# Minibinder design against a DUF2630 family protein

A tryptophan stood out in the binding site of this target, a DUF2630 family protein from Actinomycetota. It shared a helical surface with a tyrosine, histidines and several arginines. Every structure and binding outcome described here was computed rather than measured.

Target sequence: MTTQEIHTEIERASERRTELYRLLSEGHNPETAAELSELNARLDELWNEHRALRARMRFGDPEAIVKRARLEERLERAA

Starting minibinder, 85 residues: SSISKIIYVILVVLNSLKKIIEAINQLIELIEELEEVIDDDDDDEDSEEEKEFLINLIESVIAEIKFHFNLIKKVLKEFKEDLEQ

Co-folded model of the target and the binder:
Amino acid sequence: MTTQEIHTEIERASERRTELYRLLSEGHNPETAAELSELNARLDELWNEHRALRARMRFGDPEAIVKRARLEERLERAA
Amino acid sequence: SSISKIIYVILVVLNSLKKIIEAINQLIELIEELEEVIDDDDDDEDSEEEKEFLINLIESVIAEIKFHFNLIKKVLKEFKEDLEQ
């Protein structure tokens, strides 16, 4: 997914989560609770993807990425 | 039974506390990310979109915290009232 696609999905899911919490506070619906559980699982997946994407962008220097990969390879061979 | 009710109250409170703790950790991460975007303050289209995204997500996390805190208060109040019969 692209950055824009991840942001759009998180925003939509977050707005829905807020509404579902509001509905549950008014008392009780197994269908609402089930939707919230699925939505929370989806938000967790989307947020993890957002973290991974942000980490790649934070290292915007391609040489830094290659240097880190070489270091990791050396550490694995030394183990 | 009264034991089943005590266990139910404990489980609801513990689950909601877990959710609050997880939400607070996420809130801290979001606030730190928002501070970075504000410090960069490029005034371009992408920077304003990121600020709006982070603010909306922060509001949603606060709503989640508020819900769980109020649920804990409600469950404990109802349990206390049952004990006072």

On binder helix 1, E29 and L30 lay against target W47, while E29 and E33 formed salt bridges with target R51 and R54, respectively. Binder helix 2 ran from E50 and F53, near target H7, to E64 and F67, near target Y21.

Each design was made from the best one so far, called the incumbent, and compared with it. Residues belong to the binder unless marked as the target's.

## 1. E29W, E33Q, E52Y, E64V

With E29W, E33Q, E52Y and E64V, the binder was predicted to underperform the starting design. E52 had no steady contact, but the other replaced glutamates had paired with target R51, R54 and R17. Losing those charges may have hurt, although no reliable pose emerged to show new contacts.

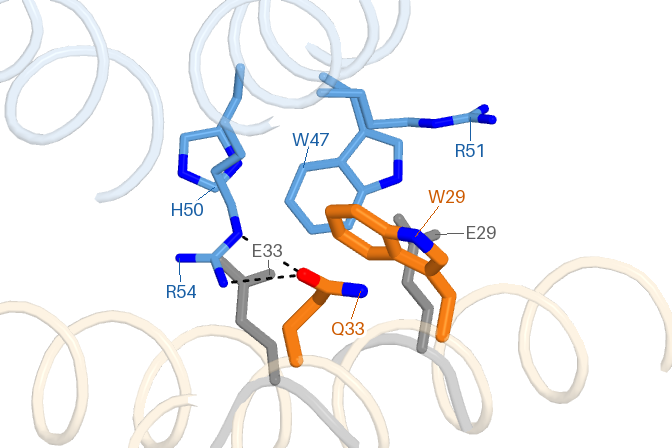
E29W and E33Q near target W47, R51 and R54, with old side chains in gray, new ones in orange and target residues in blue. Only one of the repeated predictions is pictured each time, with dashes for its possible hydrogen bonds; the text goes by what most predictions agree on, which may be fewer bonds.

## 2. E29Y, L30Y, E33Q, F53R

Against the target, E29Y, L30Y, E33Q and F53R made for a worse predicted binder, with an uncertain placement. F53 had nestled among target H7, I10, E11 and H50, a partly nonpolar patch that arginine may suit poorly. Helix 1 also lost acids and gained bulk, so the cause was not isolated.

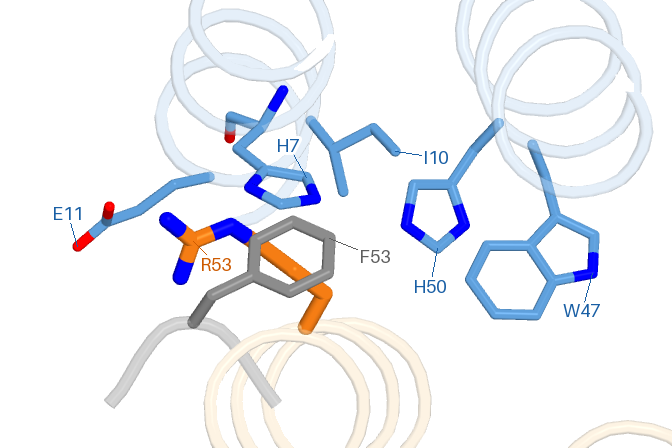
F53R with target H7, I10, E11, W47 and H50.

## 3. E29K, E50I, E64K, H68N

Modeling suggested that E29K, E50I, E64K and H68N greatly loosened binding relative to the incumbent. The complex was too uncertain to interpret, but lysines had replaced the partners of target R51 and R17, plausibly turning attraction into repulsion. Isoleucine also could not supply E50's hydrogen bond to target H7.

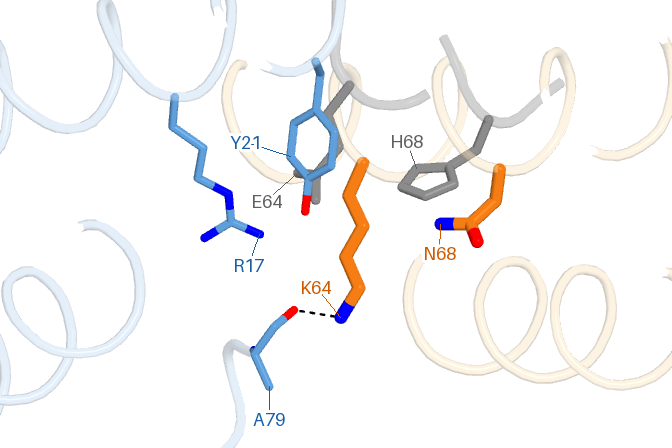
E64K and H68N with target R17, Y21 and A79.

## 4. N56K

Assessed alone, N56K gave a binder predicted to perform like the incumbent, and it was not kept. N56 had only grazed target E11, whereas the longer lysine rested against it without forming a salt bridge. E33 gained a hydrogen bond to target H50, to no evident benefit.

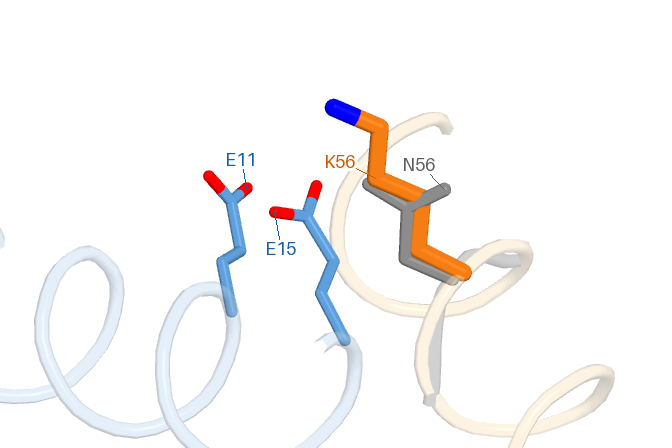
N56K near target E11 and E15, with the old binder laid onto the new pose.

## 5. Q26H, E50R, F53I, V61L

Q26H, E50R, F53I and V61L made for essentially unchanged predicted binding, and the incumbent stayed. In a shifted pose, H26 and L61 met target W47, and new hydrogen bonds reached target H7, H50 and E11. However, R50 made no steady contact, the smaller I53 lost target I10 and H50, and the salt bridges to target R51 and R54 disappeared. Gains and losses may have canceled.

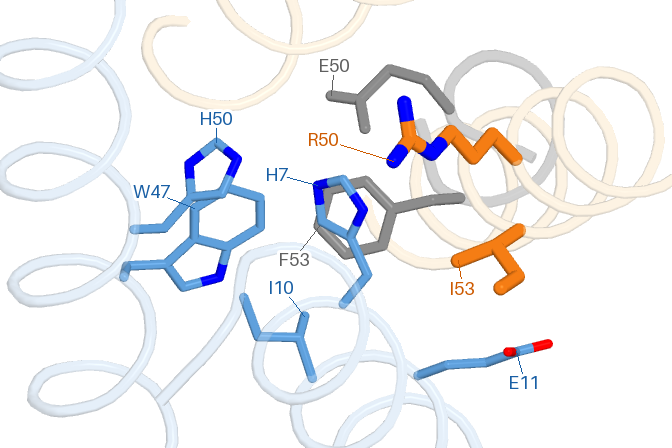
F53I and E50R with target H7, I10, E11, W47 and H50.

## 6. E29Y

The model indicated that E29Y alone loosened binding. E29 had hydrogen-bonded to target W47 and paired with target R51, and with tyrosine there the binder could not be placed reliably. A bulky, neutral ring apparently could not stand in for the carboxylate in the starting interface.

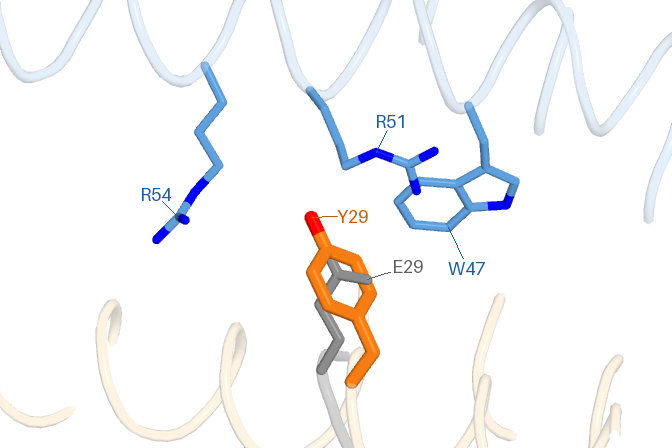
E29Y with target W47, R51 and R54.

## 7. F53Y, S60D, A63E, E64D

The design carrying F53Y, S60D, A63E and E64D was predicted to fall far short of the incumbent. Small S60 and A63 had sat against target S14 and T18, where larger, charged groups may have been hard to accommodate. Aspartate also shortened the reach of position 64 toward target R17. No dependable pose was available to check either idea.

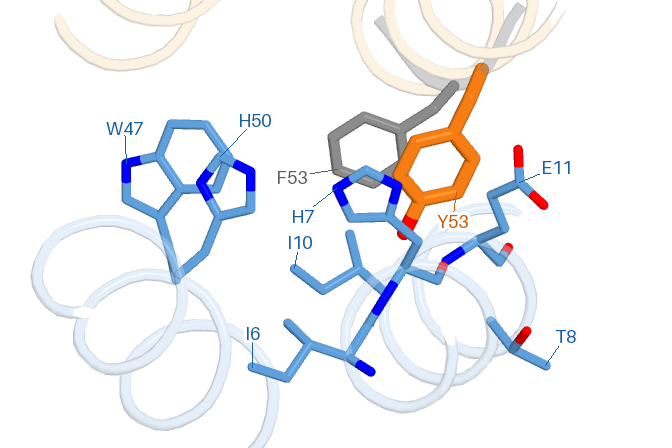
F53Y near target H7, I10, E11 and H50, with the variant laid onto the earlier design's pose.

## 8. E29N, E33L, E64Q

E29N, E33L and E64Q made for a worse binder in the prediction, with no settled pose. As in design 1, the partners of target R51, R54 and R17 all became neutral. A similar outcome without added aromatic bulk hinted that the starting interface relied on charge pairing.

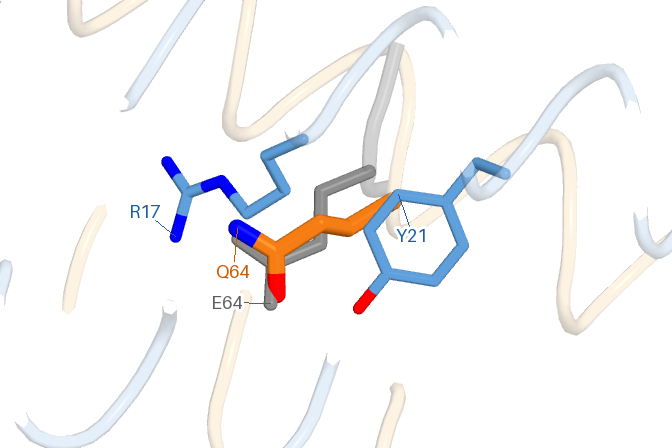
E64Q with target R17 and Y21.

## 9. F53Y, V61I, E64D

Modeling pointed to looser binding with F53Y, V61I and E64D. These conservative substitutions added a hydroxyl to the ring that had met target I10, enlarged a residue that had brushed target R17, and shortened that arginine's acidic partner. Charge was preserved, so fit may have suffered, but the new contacts could not be resolved.

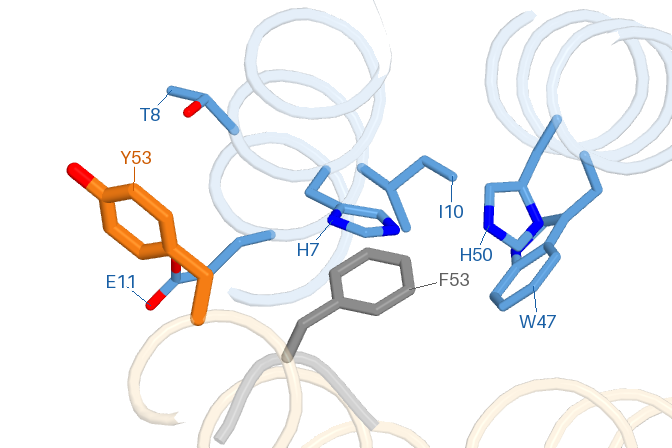
F53Y with target H7, T8, I10, E11, W47 and H50.

## 10. E29W, E33W, E50A, S60W

With E29W, E33W, E50A and S60W, the binder was expected to underperform the incumbent by a wide margin. It gave up the acids that had engaged target R51, R54 and H7, and put a large indole where serine had met the backbone of target S14. Lost polar contacts and crowding were both plausible causes, though the pose was unreliable.

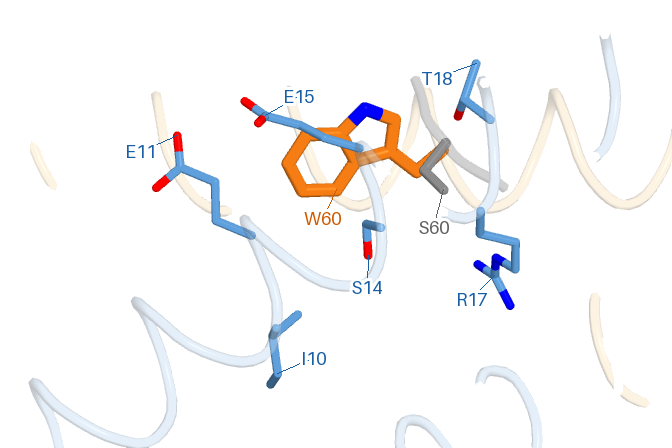
S60W with target I10, E11, S14, R17 and T18.

## 11. H68Y

Against the target, H68Y made for a far better predicted binder, which became the incumbent. Histidine had only skimmed target Y21, whereas tyrosine packed against it, joining E64 and F67. The larger aromatic surface probably covered the target's ring more fully.

Elsewhere, E33 and N56 gained hydrogen bonds to target H50 and E11, respectively. E50 lost its bond to target H7, and target E11 lost contact with F53 while coming close to the like-charged E52. Whatever these shifts contributed, the gain traced to a single substitution.

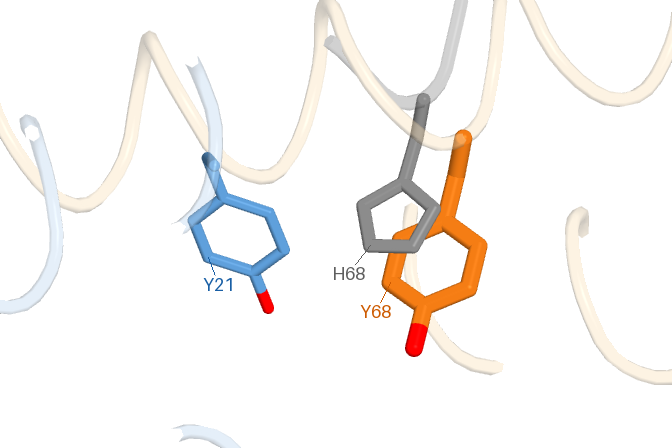
H68Y with target Y21.

## 12. L30I, V37E, A63I

The modeled complex suggested that L30I, V37E and A63I greatly tightened binding, and all were carried forward with H68Y. V37 had made no steady contact, but glutamate formed salt bridges with target R54 and R58. I30 and I63 kept their predecessors' contacts with target W47 and T18, now through β-branched side chains. Q26 settled against target W47, and E33 traded target R54 for R51.

Extending the acidic surface along the target's arginines was an attractive explanation, but V37E was never tested alone.

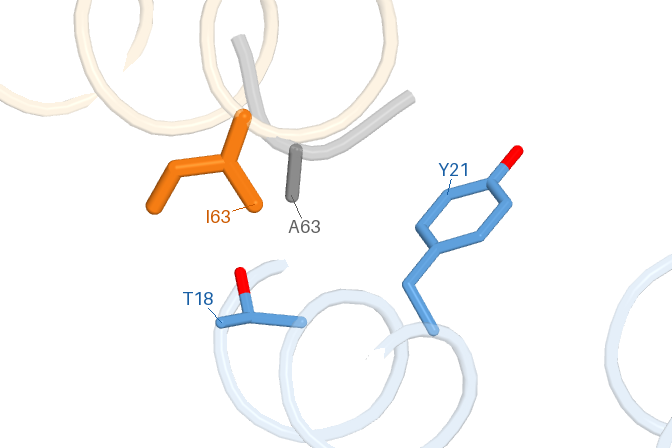
A63I with target T18 and Y21.

## 13. E29Q, E50I, L54V, S60E

Assessed together, E29Q, E50I, L54V and S60E were predicted to roughly match the incumbent and were not kept. The binder took a different pose. Position 60 left target R17 for target H50, R51 and R54, I50 met target A69, and Q29 and V54 had no steady partners. The tie therefore said little about whether the earlier pose tolerated these substitutions.

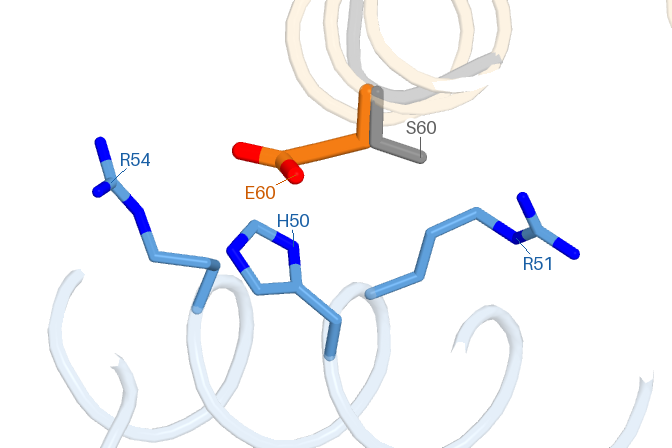
S60E near target H50, R51 and R54, with the old binder laid onto the new pose.

## 14. E33M, E49R, L57G, E64S

E33M, E49R, L57G and E64S made for a better predicted binder, the new incumbent. M33 gave up salt bridges to target R51 and R58, but lay along target W47, R51 and R54 and made a backbone hydrogen bond to the last. Its flexible, nonpolar chain may suit the indole and the arginines' aliphatic stems. S64 hydrogen-bonded to target R17 and Y21, so this position could work without a charge.

G57 lost most of leucine's contact with target I10 and W47, and R49 had no steady partner. F53 reached target W47 as E29 left it, I63 met target Y21, and E36 paired with target R54, while E37 lost target R58. No single substitution could be credited.

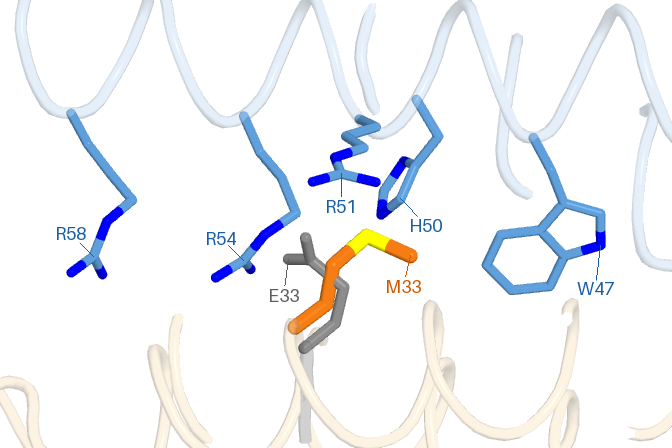
E33M with target W47, H50, R51, R54 and R58.

## 15. I30Y, M33K, F53M, L54M

In the model, I30Y, M33K, F53M and L54M sharply loosened binding and left no trustworthy pose. Every replaced residue had touched target W47, so the nonpolar cluster around it was probably disrupted. K33 also put a positive charge at a position that had faced target R51 and R54.

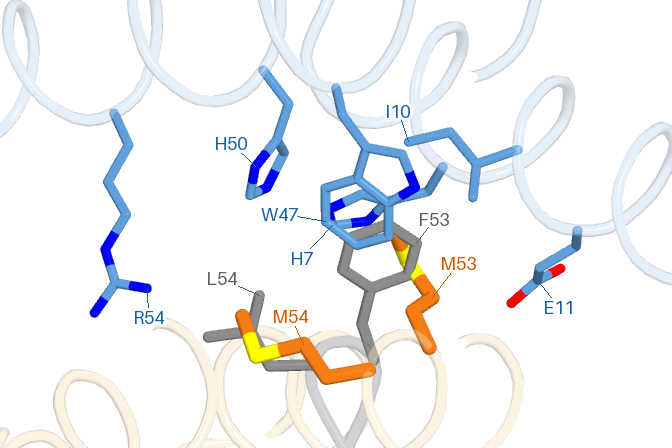
F53M and L54M with target H7, I10, W47, H50 and R54.

## 16. E50I, F53W, L54A

With E50I, F53W and L54A, the binder was predicted to perform far below the incumbent. W53 kept phenylalanine's partners and added a hydrogen bond to the backbone of target H7. However, I50 lost the hydrogen bonds to target H7 and H50 and the salt bridge to target R54. A54 and M33 both lost target W47, and E37 parted from target R54. These losses apparently outweighed the gains, which included a hydrogen bond from Y68 to target N40.

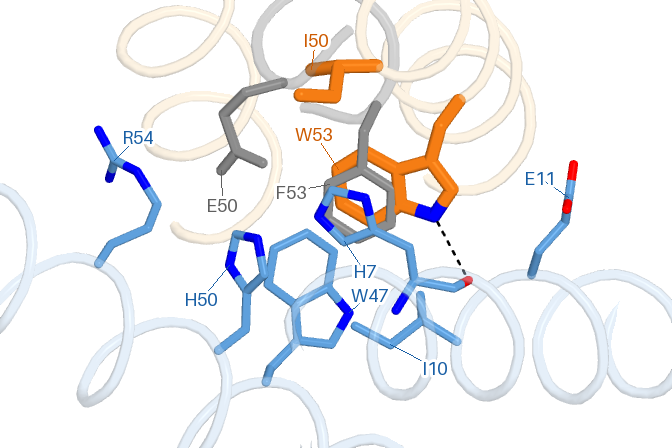
F53W and E50I with target H7, I10, W47, H50 and R54.

## 17. Q26V, I30M, F53S, Y68I

Q26V, I30M, F53S and Y68I made for a far worse predicted binder, whose placement was unclear. Q26, I30 and F53 had all contacted target W47, and Y68 had rested on target Y21. Removing aromatic rings from both regions likely cost packing, though the individual effects could not be separated.

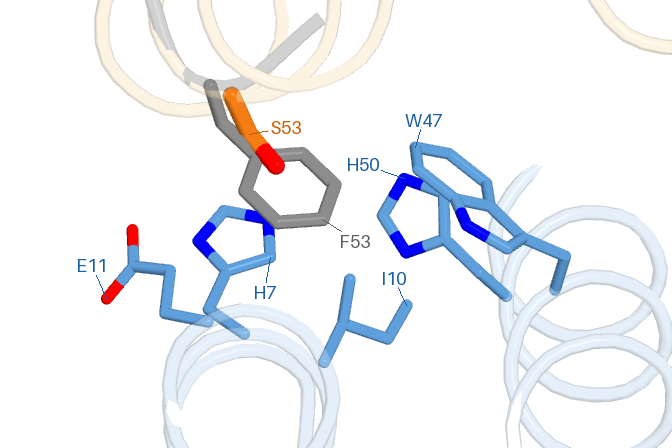
F53S near target H7, I10, W47 and H50, with the variant laid onto the earlier design's pose.

## The final design

Design 14 was the best overall, with a confidently modeled interface and far better predicted binding than the start. It carried L30I, E33M, V37E, E49R, L57G, A63I, E64S and H68Y.

Final sequence: SSISKIIYVILVVLNSLKKIIEAINQLIEIIEMLEEEIDDDDDDEDSEREKEFLINGIESVIISIKFYFNLIKKVLKEFKEDLEQ

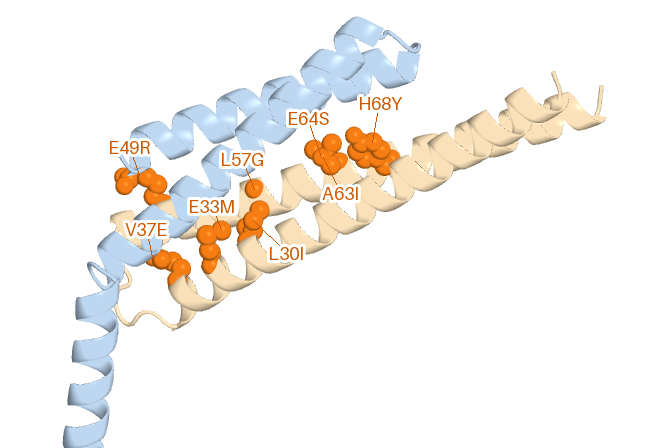
The whole final complex, with the target in pale blue, the binder in pale orange and side chains that differ from the start as orange spheres.

## What the target wanted from a binder

The predictions favored packing around the target's aromatic residues. Target Y21 was covered by I63, S64, F67 and Y68, and tyrosine at 68 was the only improvement shown in isolation. Target W47 was surrounded by Q26 and the nonpolar I30, M33, F53 and L54. No design that replaced F53 improved, although it was never changed alone.

Around this packing, the predictions favored glutamates at 36, 37 and 50 facing target R54, with E50 also bonding to target H7 and H50. Small hydrogen-bonding residues at 60 and 64 suited target R17. Salt bridges at 33 and 64 proved replaceable when other contacts formed.

The predictions argued against an aromatic residue at 29. With less certainty, because the substitutions came in groups, they also disfavored lysines facing the target's arginines, a bulky ring at 60, and stripping away the acid at 50 together with the leucine at 54.